Target, a DUF59 domain-containing protein from Pseudomonadota: MAVKITIADDDVALDTGGIAVDAPLREKAIHALRNVYDPELPINIYDLGLIYGLEIDEAAAKAHITMTLTAPNCPVAEELPRQAQAAVAAATGFATTLKLTFDPPWNKNDLTLDVKLALGLL

Starting design, a 63-residue minibinder: SENAIMVAKLKIVIKYYRGGVAYYERMKRLRPGSKFDYAGKARKAKAELAYLERQLREYKALL

The two are predicted to dock like this:
């Protein structure tokens, strides 16, 4: 799976280049996480700040994700972590584990101005 | 200029909405039994995207 997003000088378009086959595995995993979106907010989970840690162990052929949700009782509590895990596993080819945590709690005020703009918080 | 600043901001927001639409459409197809209303989310995101793209065209015409 790939979501291609390209921004031209005078146009906004999906990236037509994708991710290079020989890109570092960490870059491939981040790219894959940027193709997973929160079901409530139109922002991918990486830029939304939901990924607290991403560890790629090439020697062990394993990946590990530490992530949160926008709220502890979020209706996506089962599906979104599973999608994140699947995205990294597919992008790296590695067995991927995931820890869901709410400490620290997600804080929308720590987001970049661009992401806050997209959320309507500005 | 103010119009150029608005164009830059719209490009950022449109980028996220295009990604979201693509994701919601994919999940609608791949997870038809999901309890999440991906079809509704895709529909709402597409409507907002069309509005934003119209706004972008209008502001670009003022440059």
């Amino acid at each position: 799976m790939a979501v291609k997003i390209t921004i031209a000088d005078d146009d906004v378009a999906l990236d037509t280049g994708g991710i290079a086959v020989d890109a570092p595995l960490r870059e491939k995993a981040i790219h894959a996480l940027r193709n997973v979106y929160d079901p409530e907010l139109p922002i991918n989970i990486y830029d939304l700040g939901l990924i607290y840690g991403l560890e790629i162990d090439e020697a062990a052929a394993k990946a590990h994700i530490t992530m949160t949700l926008t709220a502890p009782n979020c209706p996506v509590a089962e599906e979104l972590p599973r999608q994140a895990q699947a995205a990294v596993a597919a992008a790296t080819g590695f067995a991927t584990t995931l820890k869901l945590t709410f400490d620290p709690p997600w804080n929308k005020n720590d987001l970049t101005l661009d992401v806050k703009l997209a959320l309507g918080l500005l | 200029s103010e119009n150029a600043i608005m164009v830059a901001k719209l490009k950022i927001v449109i980028k996220y909405y295009r990604g979201g639409v693509a994701y919601y459409e994919r999940m609608k197809r791949l997870r038809p039994g999901s309890k999440f209303d991906y079809a509704g989310k895709a529909r709402k995101a597409k409507a907002e995207l069309a509005y934003l793209e119209r706004q972008l065209r209008e502001y670009k015409a003022l440059l």

The site comprised target residues N35 to D47, mostly loop, together with patches around V12, E79 and L117. Binder helix 1 supplied most of the contacts, while the following loop and helix 2 reached target P39, E40, V76 and E79. All structures and effects described here were predicted computationally, and none was tested by experiment. Mutations always refer to the binder, as do residues not marked as the target's.

In trial 1, predicted binding under G20A was greatly improved. G20 had only grazed target Y37, whereas alanine packed against both target Y37 and P42. The added methyl group probably filled a small space beside these rings, and alanine also favors a helix more than glycine does. This variant became the working design.

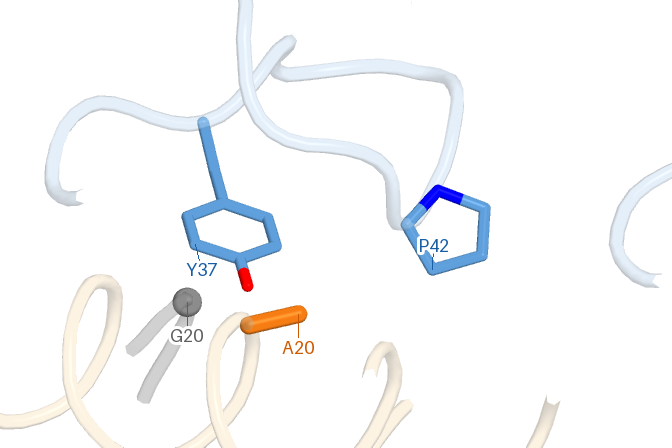
G20A is shown with target Y37 and P42, with the old side chain in gray, the new one in orange and target residues in blue. Dashes in these pictures mark polar contacts in a single prediction; the discussion ignores those that don't recur across predictions.

K9N and G19V, applied in trial 2, yielded a much looser predicted binder and were discarded. K9 had rested on target L117, and G19 had lightly touched target Y37. The variant could not be placed reliably, so crowding by valine was only one possible cause.

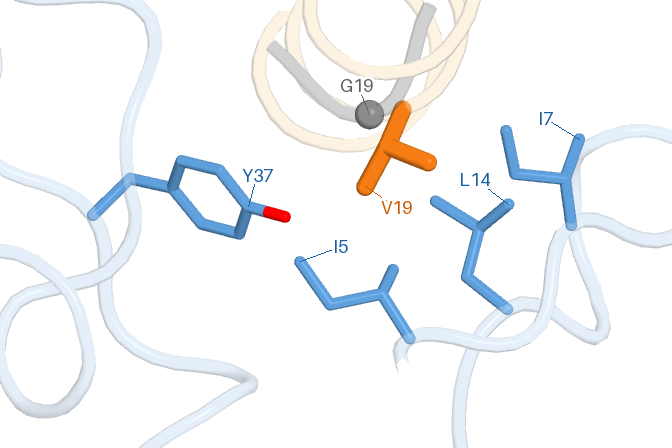
G19V is shown with target I5, I7, L14 and Y37.

Trial 3 modeled Y16W with A20E, which appeared to impair binding severely. Y16 had packed against target I43, D47, V115 and A118 and hydrogen-bonded to that aspartate, while A20 lay against target Y37 and P42. No dependable pose emerged; either larger side chain may have fitted poorly.

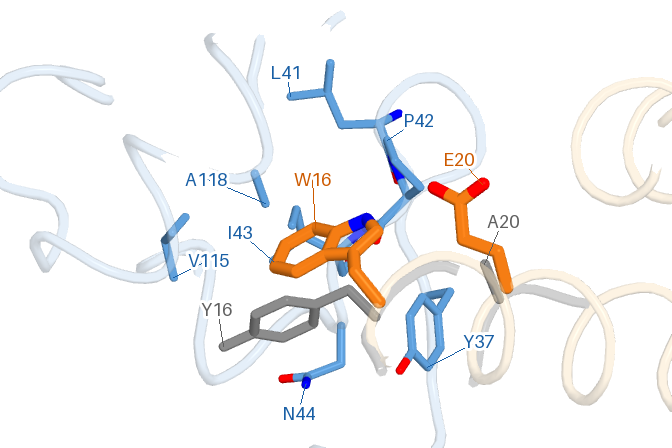
Y16W and A20E are laid onto the earlier pose, near target Y37, P42, I43 and A118.

When Y16M and R26V were modeled in trial 4, the complex was strongly destabilized. Methionine could not reproduce the hydrogen bond from Y16 to target D47, nor valine that from R26 to the backbone of target N35. Either loss may have mattered, but the variant's placement was uncertain.

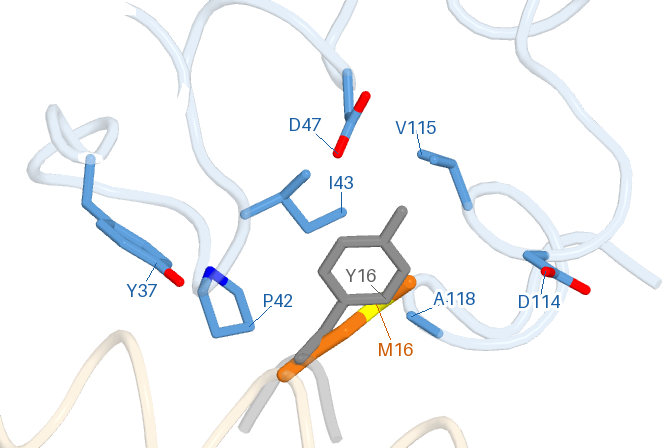
Y16M is shown with target I43, D47, V115 and A118.

The I12T/Y16F variant of trial 5 showed greatly reduced predicted binding. Threonine kept the contact with target D114 but lost target L117. Phenylalanine retained the ring's packing but lacked the hydroxyl that had bonded to target D47. A new hydrogen bond from Y24 to the backbone of target L41 evidently did not compensate.

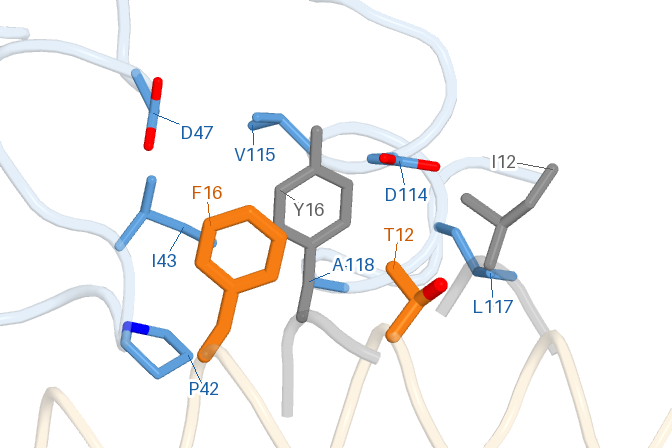
Y16F and I12T are shown with target I43, D47, D114 and L117.

In trial 6, computed binding under G19M was severely impaired. Glycine had sat at the edge of target Y37, and methionine left no credible pose. Made alone, this mutation suggested that position 19 had little room for a side chain.

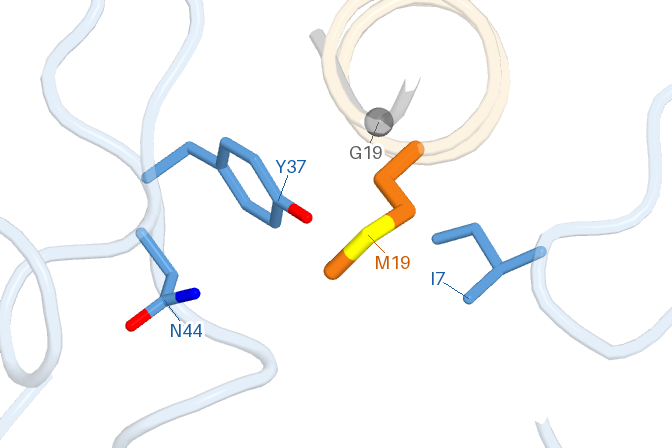
G19M is shown with target I7, Y37 and N44.

V13M and M27H, applied in trial 7, yielded a looser predicted binder. V13 had packed against target L117 and A118, which methionine only skimmed despite its length. Position 27 made marginal contact with target Q83 before and after. Poorer nonpolar packing at position 13 was a plausible cause, though it was not isolated.

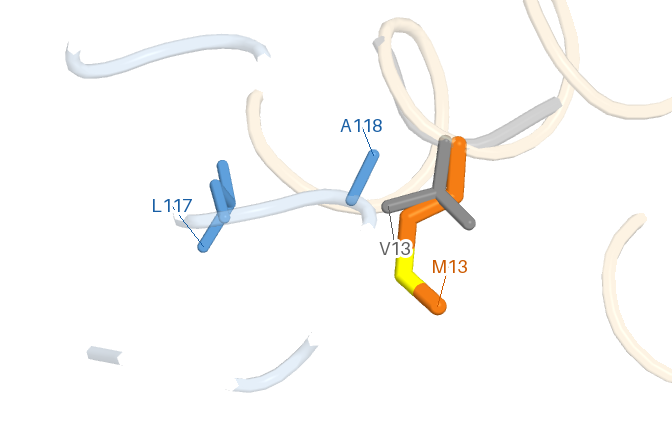
V13M is shown with target L117 and A118, the old binder laid onto the new pose.

Trial 8 modeled K9Q with R31M, which appeared to enhance binding. Glutamine lay against target L117 as lysine had, and methionine brushed target E79 where arginine had lacked a steady partner. K41 lost its packing against target P39. These contacts did not explain the gain. Both mutations joined G20A in the working design.

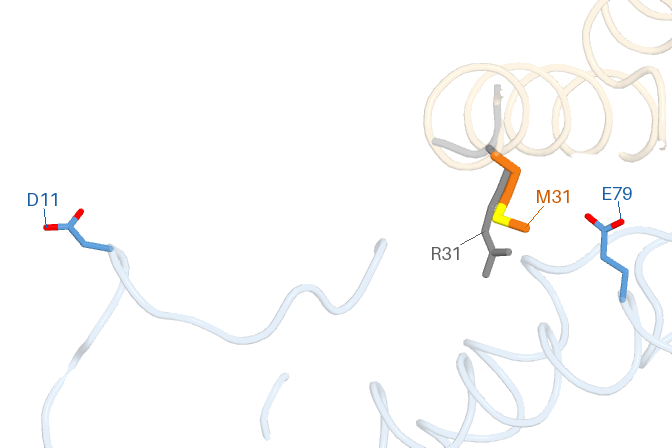
R31M is shown with target D11 and E79.

When Y24H was modeled in trial 9, the stability of the complex was essentially unaffected. Histidine still packed against target P39 and hydrogen-bonded to its backbone instead of that of target D38. New contacts elsewhere, with target V12 and Q83, brought no net advantage, and Y24 was retained.

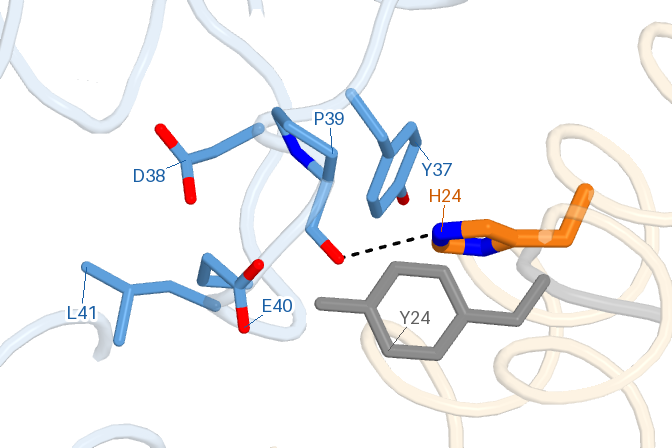
Y24H is shown with target Y37 through L41.

The Y16F/F36M variant of trial 10 showed reduced predicted binding. Methionine preserved the contacts of F36 with target P39 and V76, while position 16 again lost its hydrogen bond to target D47. The recurrence pointed to a role for the tyrosine hydroxyl, although a second mutation was present both times.

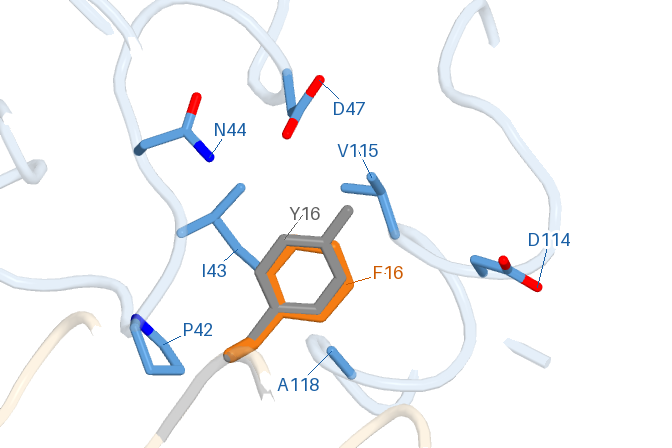
Y16F is shown with target I43, D47 and V115, the old binder laid onto the new pose.

In trial 11, predicted binding under G19F was sharply impaired. With a ring replacing the glycine beside target Y37, no reliable arrangement was found. As with methionine, added bulk probably prevented the helix from approaching closely.

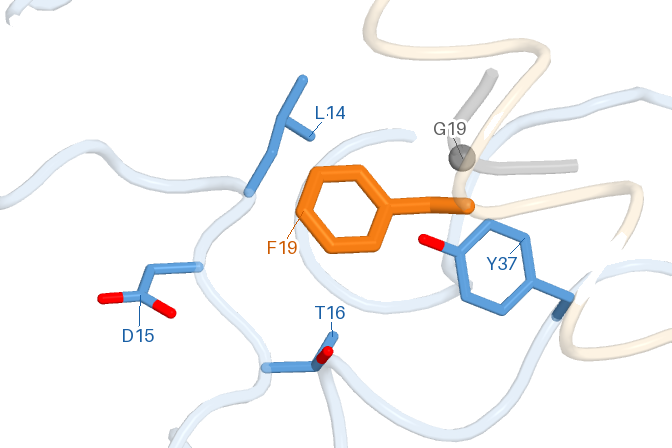
G19F is shown with target L14, D15, T16 and Y37.

I12R, applied in trial 12, yielded a far looser binder in the model. Arginine formed a salt bridge with target D114 but gave up isoleucine's contact with target L117, and Y16 no longer packed against target A118. The charge pair seemed a poor exchange for nonpolar packing.

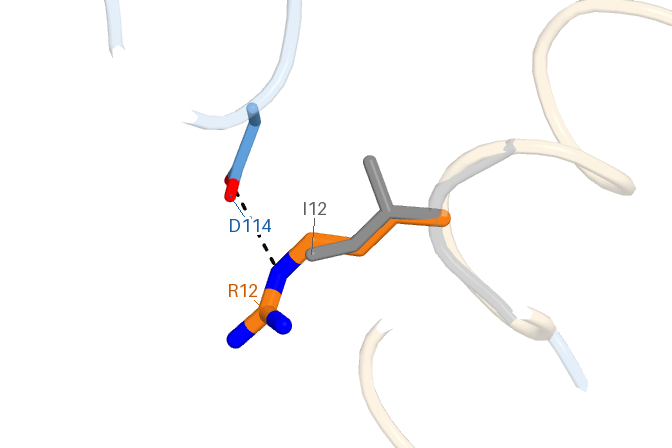
I12R is shown with target D114, the old binder laid onto the new pose.

Trial 13 modeled M27I with Y38D, which appeared to weaken binding greatly. M27 had lain against target Q83, and Y38 had both packed against and hydrogen-bonded to target E79. Aspartate may have been repelled by that glutamate, but there was no trustworthy pose to confirm this.

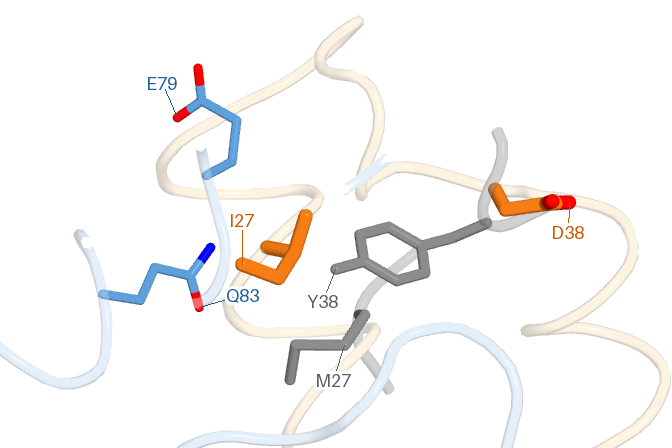
Y38D and M27I are shown with target E79 and Q83.

When Y24V was modeled in trial 14, the complex was about as stable as before. Valine lost the hydrogen bond to the backbone of target D38 and scarcely reached target P39, suggesting that neither tyrosine contact was essential. The working design was unchanged.

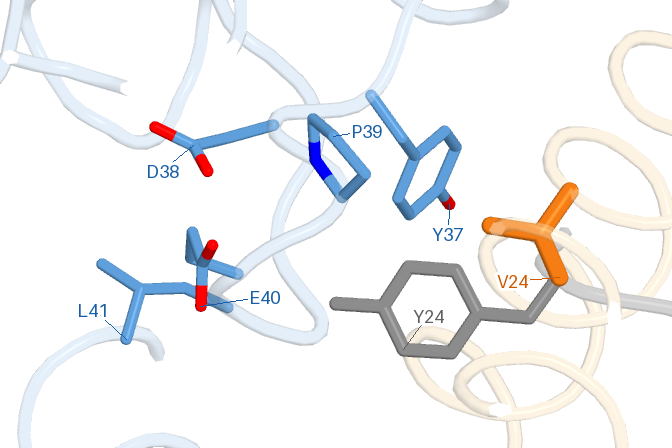
Y24V is shown with target Y37 through L41.

The A20W/M27H variant of trial 15 showed much weaker predicted binding. Tryptophan added packing against target E40 and L41 and bonded to the loop backbone, while histidine kept the contact with target Q83. However, Y16 lost target V115, and the hydrogen bonds from Y24 to target D38 and from S34 to target E79 disappeared. The large ring may have gained local contacts at the expense of the wider fit.

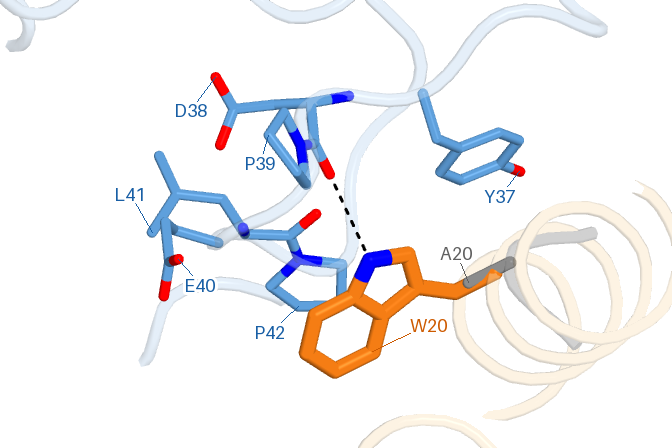
A20W is shown with target Y37 through P42.

In trial 16, computed binding under I12V and Y38F was impaired. The shorter valine no longer reached target L117, and phenylalanine lost both the packing and the hydrogen bond with target E79. The binder shifted, and S34 also lost its bond to that glutamate. Either mutation could have been responsible.

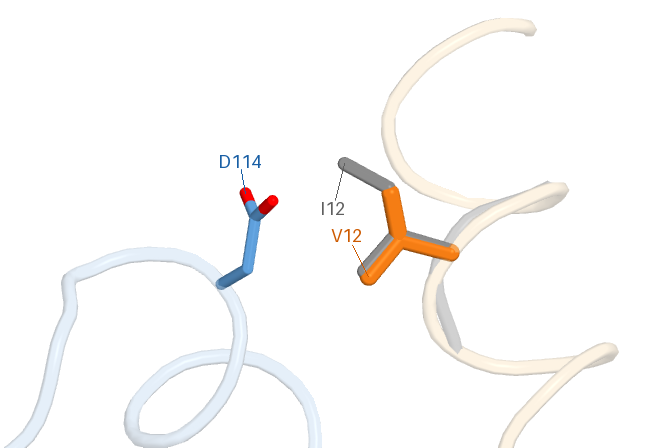
I12V is shown with target D114, the old binder laid onto the new pose.

I12H and M31H, applied in trial 17, yielded a much looser predicted binder. H12 touched target D114 but not target L117, while position 31 traded a faint contact with target E79 for one with target Q83. Lost packing against the leucine again offered a possible explanation.

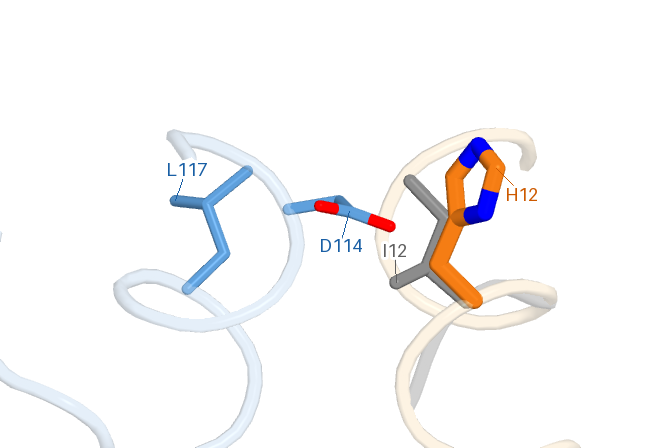
I12H is shown with target D114 and L117.

Trial 18 modeled V13P with Y24F, which appeared to enhance binding. The pose changed, and position 13 packed against target A118 instead of target L117. Phenylalanine stayed on target P39 without the bond to target D38. Proline usually disturbs a helix, but here it may have helped reseat the binder; neither mutation could be credited separately. Both entered the working design.

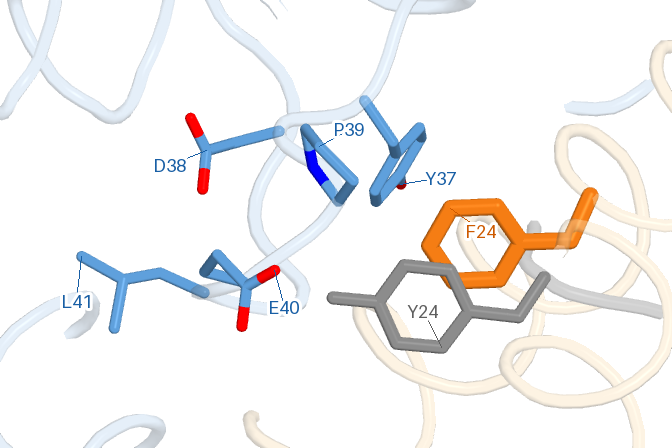
Y24F is shown with target Y37 through L41.

When I12F and Y38F were modeled in trial 19, the complex was strongly destabilized. F12 retained contact with target D114 and L117, and Y16 gained a hydrogen bond to that aspartate. However, F38 had no stable partner, and S34 again lost target E79. Loss of these bonds to the glutamate, or the ring's bulk at position 12, may have been the cause.

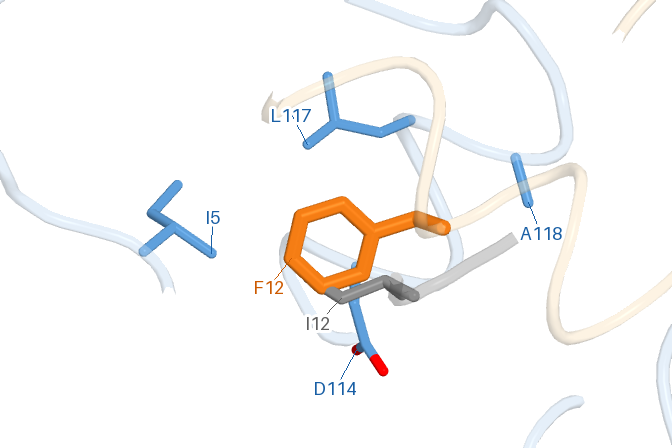
I12F is shown with target I5, D114, L117 and A118.

The best design carried K9Q, V13P, G20A, Y24F and R31M, and was predicted to bind far better than the starting design.

Final sequence: SENAIMVAQLKIPIKYYRGAVAYFERMKRLMPGSKFDYAGKARKAKAELAYLERQLREYKALL

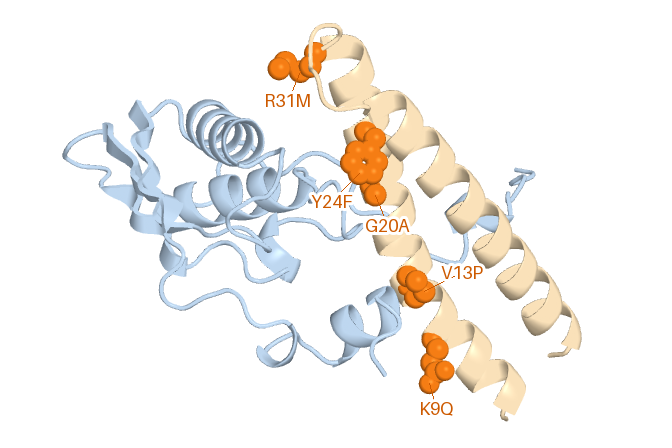
The final complex is shown with the target in pale blue, the binder in pale orange and side chains that differ from the start as orange spheres.

Overall, the predictions favored small residues where helix 1 passed target Y37 and P42: glycine at position 19 and alanine at 20, the latter being the only gain traced to a single mutation. They also favored isoleucine at 12 against target D114 and L117, tyrosine at 16 for packing and a hydrogen bond to target D47, and tyrosine at 38, which shared target E79 with S34. The evidence for both tyrosines came from paired mutations. Y17, R18, Y23, R26, F36 and K41 supplied further contacts but were not varied alone.

Position 24, beside target P39, accepted several side chains, while Q9 with M31 and P13 with F24 were favored as pairs. The predictions argued against bulk at 19 and arginine at 12 and, less directly, against other replacements at 12, large or charged residues at 20, and removal of the hydroxyl at 16 or 38. They favored preserving the close fit of the whole interface over adding a salt bridge or extra contacts at one position.